Researcher: The target is a Holliday junction resolvase RusA-like endonuclease from Actinomycetes: MTLLGVFPGPRAWTVQLPSGMELLNANQRLHWRVRSARTKLVRGEAASLARQQKIPTLGRAHIVGEYRPPDRRRRDVANLYPSFKAAIDGLVDAAVLEDDDDTHLVGPDMRLGQVAAGGQLVLHITELPKEGT

The starting antibody Fv, numbered sequentially along each chain, is: VH: QVQLVQSGAEVKKPGASVKVSCKASGYTFTDNSMNWVRQAPGQGLEWMGEIFPSINVKYYDEKFQGRVTMTRDTSISTAYMELSRLRSDDTAVYYCARTIYDDQSSMDYWGQGTTVTVSS VL: DIQMTQSPSFLSASVGDRVTITCRASQSISNQLAWYQQKPEKAPKRLIYKASNLDSGVPSRFSGSGSGTEFTLTISSLQPEDFATYYCQQDYSLIYTFGQGTKLEIK

A model of the two together, with the target as the first chain:
Amino acid sequence: MTLLGVFPGPRAWTVQLPSGMELLNANQRLHWRVRSARTKLVRGEAASLARQQKIPTLGRAHIVGEYRPPDRRRRDVANLYPSFKAAIDGLVDAAVLEDDDDTHLVGPDMRLGQVAAGGQLVLHITELPKEGT
Amino acid sequence: QVQLVQSGAEVKKPGASVKVSCKASGYTFTDNSMNWVRQAPGQGLEWMGEIFPSINVKYYDEKFQGRVTMTRDTSISTAYMELSRLRSDDTAVYYCARTIYDDQSSMDYWGQGTTVTVSS
Amino acid sequence: DIQMTQSPSFLSASVGDRVTITCRASQSISNQLAWYQQKPEKAPKRLIYKASNLDSGVPSRFSGSGSGTEFTLTISSLQPEDFATYYCQQDYSLIYTFGQGTKLEIK
Repeated sequence: MTLLGVFPGPRAWTVQLPSGMELLNANQRLHWRVRSARTKLVRGEAASLARQQKIPTLGRAHIVGEYRPPDRRRRDVANLYPSFKAAIDGLVDAAVLEDDDDTHLVGPDMRLGQVAAGGQLVLHITELPKEGT
Repeated sequence: QVQLVQSGAEVKKPGASVKVSCKASGYTFTDNSMNWVRQAPGQGLEWMGEIFPSINVKYYDEKFQGRVTMTRDTSISTAYMELSRLRSDDTAVYYCARTIYDDQSSMDYWGQGTTVTVSS
Repeated sequence: DIQMTQSPSFLSASVGDRVTITCRASQSISNQLAWYQQKPEKAPKRLIYKASNLDSGVPSRFSGSGSGTEFTLTISSLQPEDFATYYCQQDYSLIYTFGQGTKLEIK
């Protein structure tokens, strides 16, 4: 919240992938072709949603990756990294980021969220100032 | 018992499109993938592409990219292959074939085939 | 694309013969190779997956071997019902490819 000097806060967006998607989990054994198909799904969905929201090209962004699990079982959110990576690649495909390297992306910072039926992947995107001038 | 039953023979003119159906029974349609393979008269087998019905993801051979569309209706366990801008060398028998990804990754059950004839 | 080359393209043999069909890949495909049998007017039938695993219901006279770029299908004692065309297929890449086929005729 920026009250003095009429400075707006940083721009932010939320990309909520559909609940119940077949996600990638590092802890599961999957045939490589099944893993490839799921990667394509997650990547494409993230790109489509970013385009629908008309998220502009950002010079640099902070991304918090939220996984809303389908139940209250104990989970290591780091096992969802392949899913978050695929979704971020989708943001690159949609030109939200030019690239997902350290000069363009801080994160993803991965967190567990509240329970959501079927499980759900959510990206919270905050625009950052460009690093260095 | 696994069965893949395809639609009947088609005769088409050059420039038209054809849509072949493949109805699956005896297994959970959405847990596996479906391939389309064609065979011209007296020729070998030619893989066209693959669809994952649960997530609607497709892979096409580059030869058919832009002319082939693979779809499915999960409510009736049916896969479809549509080939557009038909040419006489598209005359072939078109097969659907299932792949299980439980450790095998190749086509274990095949449909009976659909003959498509393209002639002026 | 991974090219699959079968040899021979045509083979004539007698009942009881030992028959070997070779499949060569244009690059290493590990053990990601299947063999199919196709009889006239019929859909192909899988015989072997992952280079050497015999599919359920396939007679034990069929066997597969090889890895990398060179693979073989062997019929140890040819039977009259083995008249067919045989295809290899790689499932190593996202784009599957078949060999050109080997037509086996029984003398």

Modeller: Every structure here, and every gain, loss or lack of change, is computed rather than measured.

Researcher: What does the light-chain swap Y96H do? The tyrosine lies against target R33 and hydrogen-bonds to it.

Modeller: It is predicted to weaken binding greatly. No reliable bound arrangement emerges, but the smaller, more polar histidine may cover the arginine poorly.

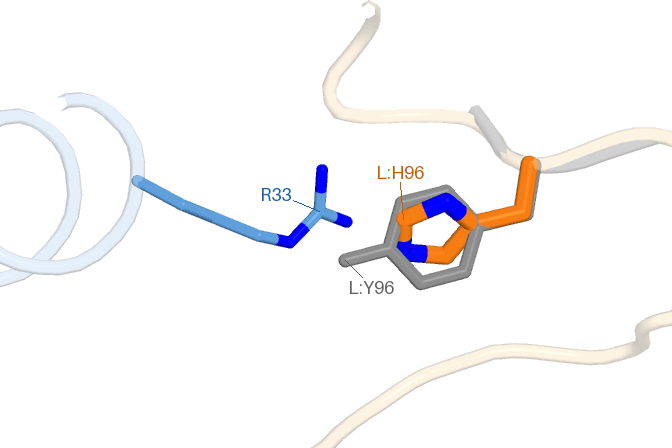
Light-chain Y96H is overlaid on the parent pose near target R33, with the old side chain gray, the new orange and the target blue. Throughout, dashed lines are the polar contacts of just the one model drawn; the description keeps to bonds found in a majority of the models.

Researcher: And light-chain S93G with L94V? Both original residues hydrogen-bond to target R33 through their backbones, and the leucine touches target W32.

Modeller: Predicted affinity falls sharply, leaving the new contacts uncertain. Glycine may loosen the loop, or valine may fall short of the tryptophan.

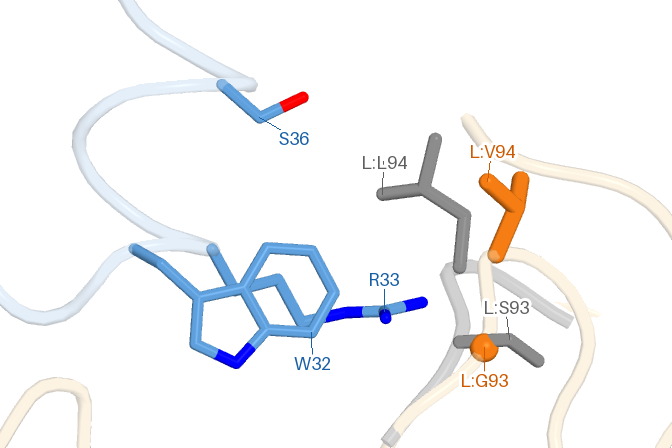
Light-chain S93G and L94V are overlaid near target W32, R33 and S36.

Researcher: Heavy-chain S54 only grazes target E22. What about S54A?

Modeller: This design is predicted to bind far more weakly, with no dependable pose. The hydroxyl may matter, though so faint a contact doesn't explain the loss.

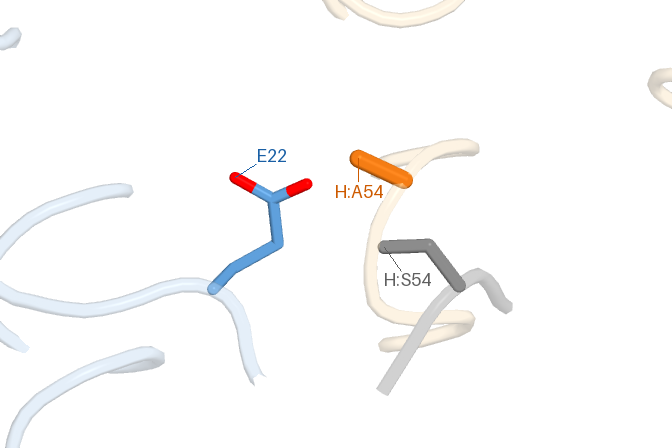
Heavy-chain S54A is shown beside target E22.

Researcher: What if light-chain S93D and Y96Q replace two hydrogen-bonding partners of target R33?

Modeller: The pair is predicted to weaken binding. Its placement is unclear, so nothing shows that aspartate reaches the arginine. Glutamine may also offer too little nonpolar surface.

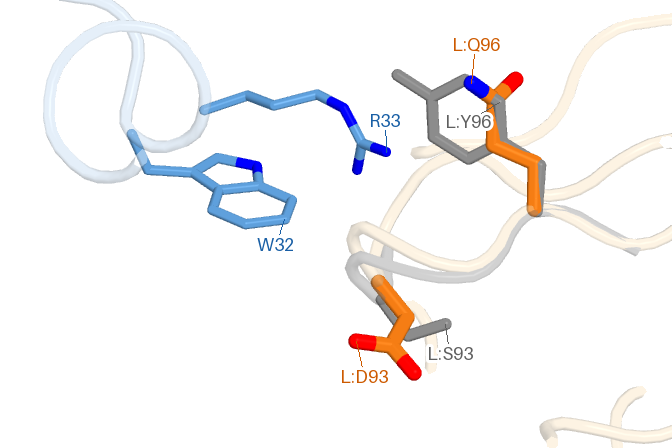
Light-chain S93D and Y96Q are overlaid near target W32 and R33.

Researcher: How about heavy-chain I55M with light-chain Y96I? The original isoleucine touches target E22, A37, R38 and L41, while the tyrosine meets target R33.

Modeller: Predicted affinity rises greatly, and this becomes the parent sequence. Methionine keeps the same neighbours, and light-chain I96 rests against target R33 without the hydrogen bond. Flexible methionine may fit the helix better, or isoleucine may suit the arginine's hydrocarbon stem. Neither swap can be credited alone.

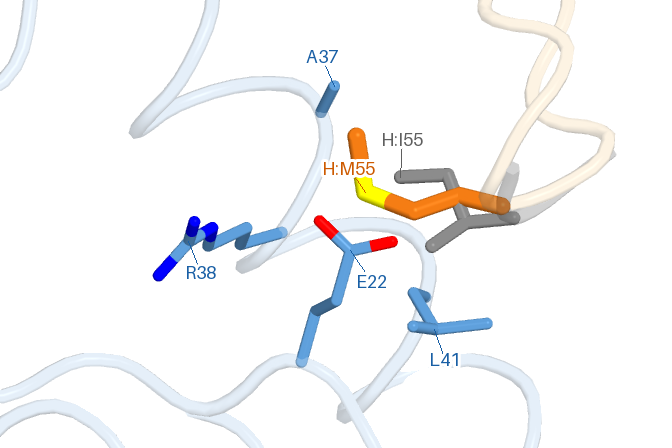
Heavy-chain I55M is shown among target E22, A37, R38 and L41.

Researcher: Heavy-chain D103 has no lasting contact with the target. What does D103E do?

Modeller: It is predicted to be neutral and isn't kept. Glutamate finds no steady partner either, probably why its extra length matters little.

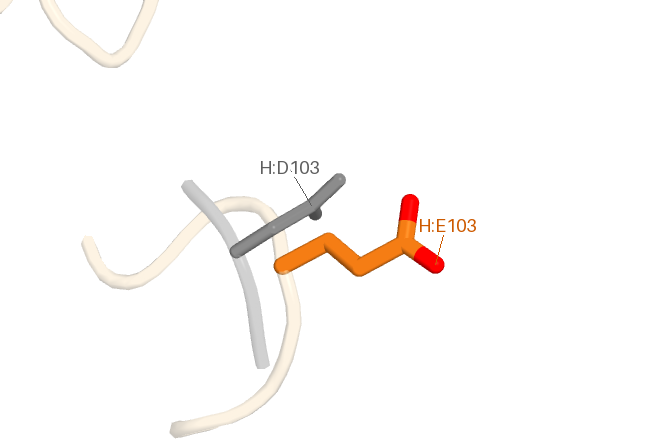
Heavy-chain D103E is shown with no target residue close enough to draw.

Researcher: And heavy-chain M55D with Y59W? Methionine sits against the target helix and E22. Tyrosine hydrogen-bonds to target S36 and the backbone of S36 and A37, and touches A37 and K40.

Modeller: Together they are predicted to be very harmful, and the geometry is unresolved. Aspartate could be repelled by target E22, while tryptophan could crowd the helix.

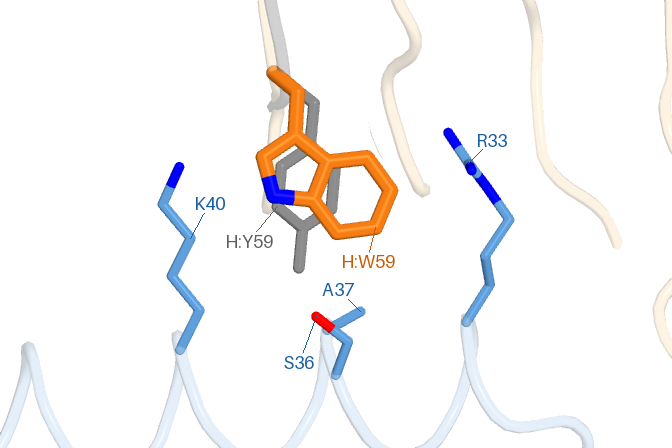
Heavy-chain Y59W is overlaid near target R33, S36, A37 and K40.

Researcher: What about heavy-chain K58N with Y101S? The lysine's backbone hydrogen-bonds to target K40. The tyrosine covers target H31, R33 and V34 and hydrogen-bonds to R33.

Modeller: Predicted affinity drops steeply, with no trustworthy pose. Asparagine could still make a backbone bond, so losing the aromatic ring seems the likelier cause, though it isn't isolated.

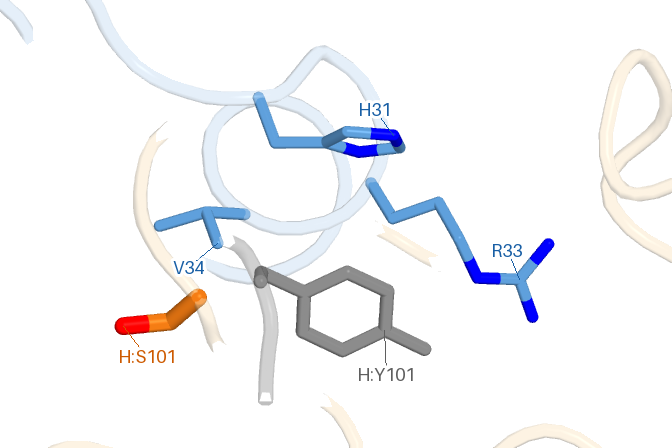
Heavy-chain Y101S is shown beside target H31, R33 and V34.

Researcher: Suppose heavy-chain M55A comes with light-chain D91I? Methionine contacts target E22, A37, R38 and L41, whereas aspartate just brushes target W32 and R33.

Modeller: That is predicted to be strongly deleterious. The new contacts are unknown, but alanine probably leaves a gap against the helix, and isoleucine might disturb the light-chain loop.

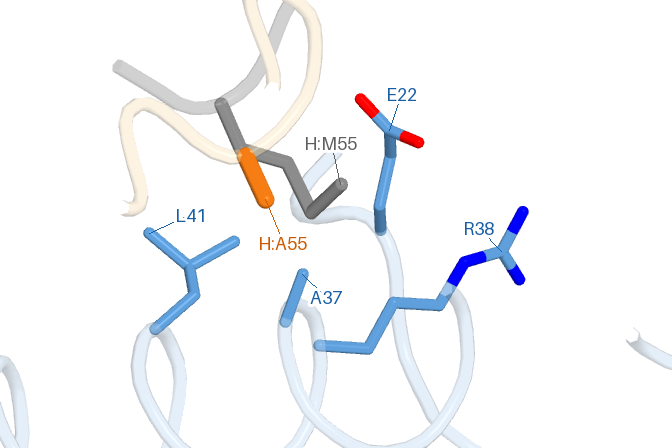
Heavy-chain M55A is overlaid near target E22, A37, R38 and L41.

Researcher: What of light-chain S93W alone, where the serine's backbone bonds to target R33?

Modeller: The design is predicted to bind much more weakly and has no convincing placement. A bulky ring may disrupt the loop shape that presents that backbone.

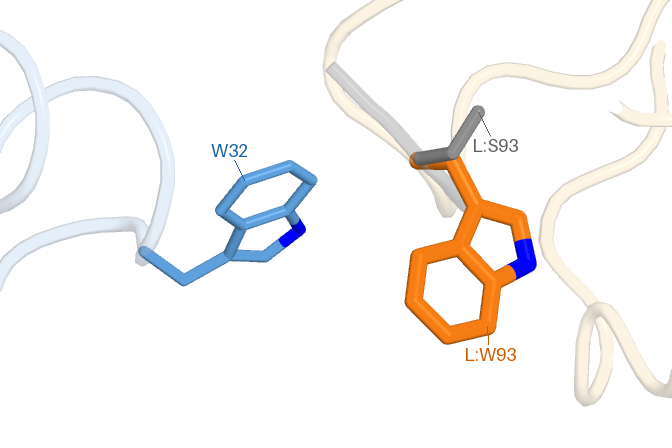
Light-chain S93W is overlaid near target W32.

Researcher: Heavy-chain S105 touches target H31, and light-chain I96 touches target R33. How do S105F and I96T fare together?

Modeller: They are predicted to weaken binding severely. Without a reliable structure, I can only infer that phenylalanine is too large or that threonine gives up useful nonpolar contact.

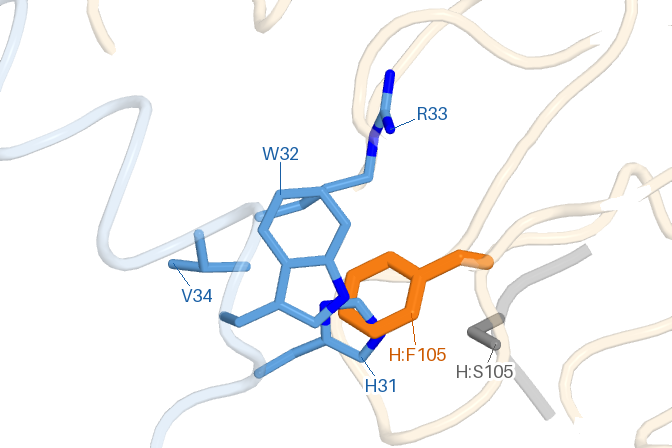
Heavy-chain S105F is overlaid near target H31, W32, R33 and V34.

Researcher: And heavy-chain M55D with V57W? Both original residues touch target A37 and L41, and valine also meets target K40.

Modeller: Predicted affinity falls a long way, and the binding mode is uncertain. This largely nonpolar patch may tolerate added charge or bulk poorly.

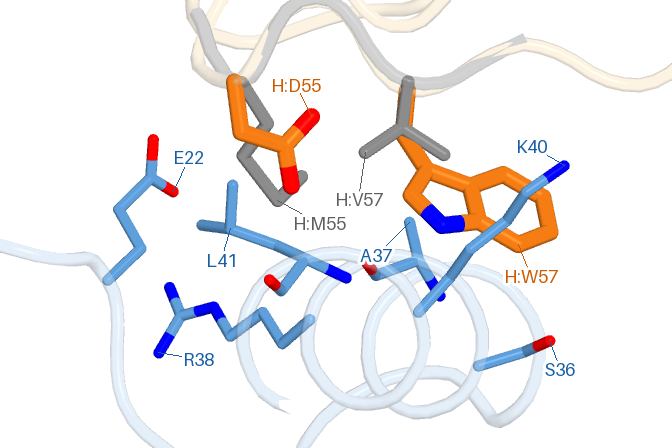
Heavy-chain M55D and V57W are overlaid near target E22, A37, K40 and L41.

Researcher: What about heavy-chain V57E with light-chain L94I? Valine lies on target A37, K40 and L41, while leucine touches target W32 and bonds through its backbone to R33.

Modeller: They are predicted to be very harmful, and the antibody shifts. Glutamate touches target V34 and forms a salt bridge with R38. Isoleucine keeps the backbone bond but lies against target R33 and A37.

Elsewhere, heavy-chain D31 gains a salt bridge to target R29, heavy-chain I100 gains a backbone bond to target H31, and heavy-chain F52 trades target A37 for H31. Heavy-chain S54 and M55 both lose target E22. The new polar contacts apparently cannot replace the original fit.

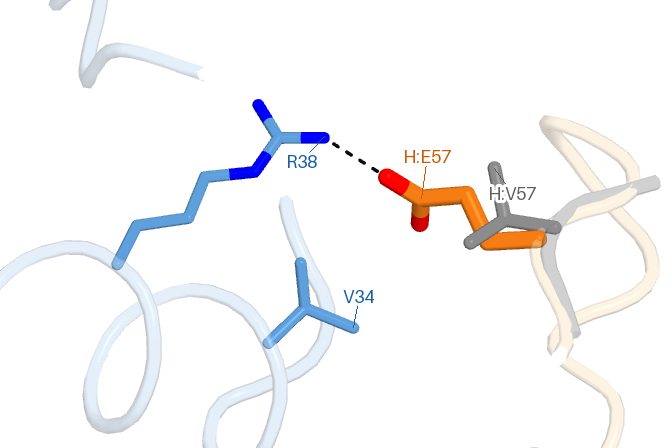
Heavy-chain V57E is shown near target V34 and R38, with the old binder overlaid on the new pose.

Researcher: How do heavy-chain F52Y and Y101Q do? Both original rings touch target R33 and V34, with phenylalanine also reaching A37 and tyrosine H31.

Modeller: This design is predicted to bind far more weakly, and its contacts cannot be assigned. The added hydroxyl may fit badly, or glutamine may be a poor substitute for a broad ring.

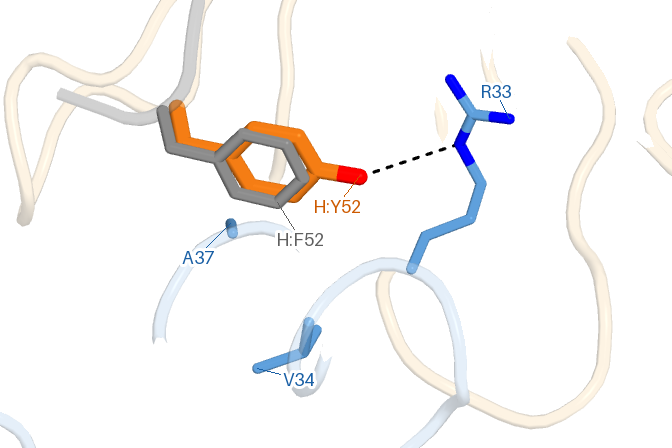
Heavy-chain F52Y is shown beside target R33, V34 and A37.

Researcher: And heavy-chain Y59D? That tyrosine hydrogen-bonds to target S36 and A37 and leans on A37 and K40.

Modeller: It is predicted to strengthen binding and joins the parent sequence. Aspartate exchanges those contacts for a salt bridge with target K40, while heavy-chain F52 loses contact with target R33. The charge pairing seems to outweigh both losses.

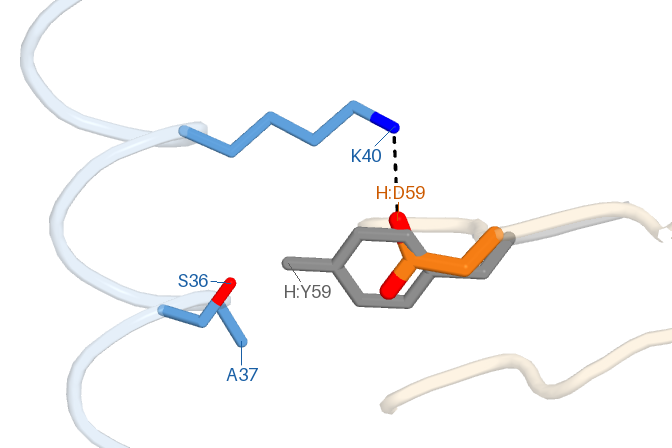
Heavy-chain Y59D is shown beside target S36, A37 and K40.

Researcher: What about heavy-chain V57W with light-chain S93W? Valine contacts target A37, K40 and L41, and serine's backbone bonds to target R33.

Modeller: The combination is predicted to be highly deleterious, with no credible pose. The light-chain swap already lowers predicted affinity alone, so crowding at heavy-chain 57 is plausible but unproven.

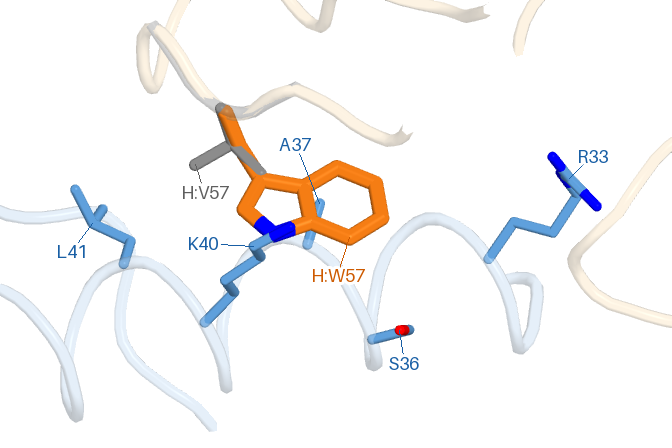
Heavy-chain V57W is overlaid near target A37, K40 and L41.

Researcher: And heavy-chain S105D with light-chain Y92R? Serine rests against target H31, and tyrosine skims target W32.

Modeller: They are predicted to be harmless but bring no gain, so the parent sequence stays. Aspartate keeps the contact with target H31 and adds a hydrogen bond, while arginine remains peripheral. The cost of shedding water may offset the new bond.

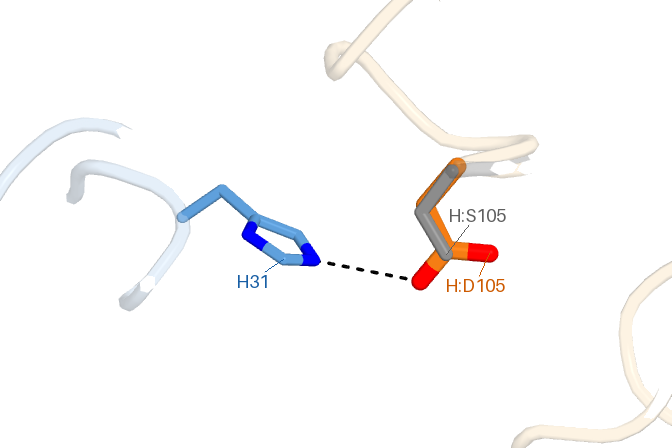
Heavy-chain S105D is shown beside target H31.

Researcher: Which design is best overall?

Modeller: The one carrying heavy-chain I55M and Y59D with light-chain Y96I. It is predicted to bind far more tightly than the start, with moderate confidence in its modelled interface: VH: QVQLVQSGAEVKKPGASVKVSCKASGYTFTDNSMNWVRQAPGQGLEWMGEIFPSMNVKDYDEKFQGRVTMTRDTSISTAYMELSRLRSDDTAVYYCARTIYDDQSSMDYWGQGTTVTVSS VL: DIQMTQSPSFLSASVGDRVTITCRASQSISNQLAWYQQKPEKAPKRLIYKASNLDSGVPSRFSGSGSGTEFTLTISSLQPEDFATYYCQQDYSLIITFGQGTKLEIK

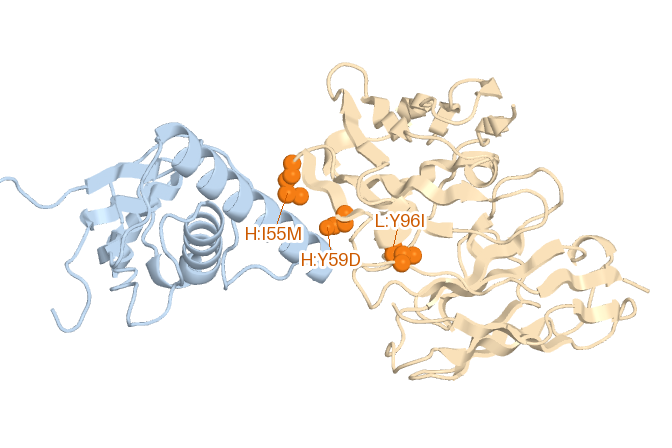
The final complex shows the target in pale blue, the binder in pale orange and the changed side chains as orange spheres.

Researcher: What does this target want from a binder?

Modeller: The predictions favor surrounding target R33 with a salt bridge from heavy-chain E50, the ring and hydrogen bond of heavy-chain Y101, backbone bonds from light-chain S93 and L94, and nonpolar contact from light-chain I96. Nearby, light-chain L94 covers target W32, and a small polar residue at heavy-chain 105 meets target H31.

Along target V34, A37 and L41, they favor hydrophobic heavy-chain F52, M55 and V57. Polar partners flank that patch: heavy-chain S54 hydrogen-bonds to target E22, while the backbone of heavy-chain K58 and an aspartate at heavy-chain 59 hold target K40.

They argue most directly against heavy-chain S54A and light-chain S93W or Y96H. Paired swaps suggest, less certainly, avoiding small or acidic residues at heavy-chain 55, bulk or negative charge at heavy-chain 57, and loss of the ring at heavy-chain 101.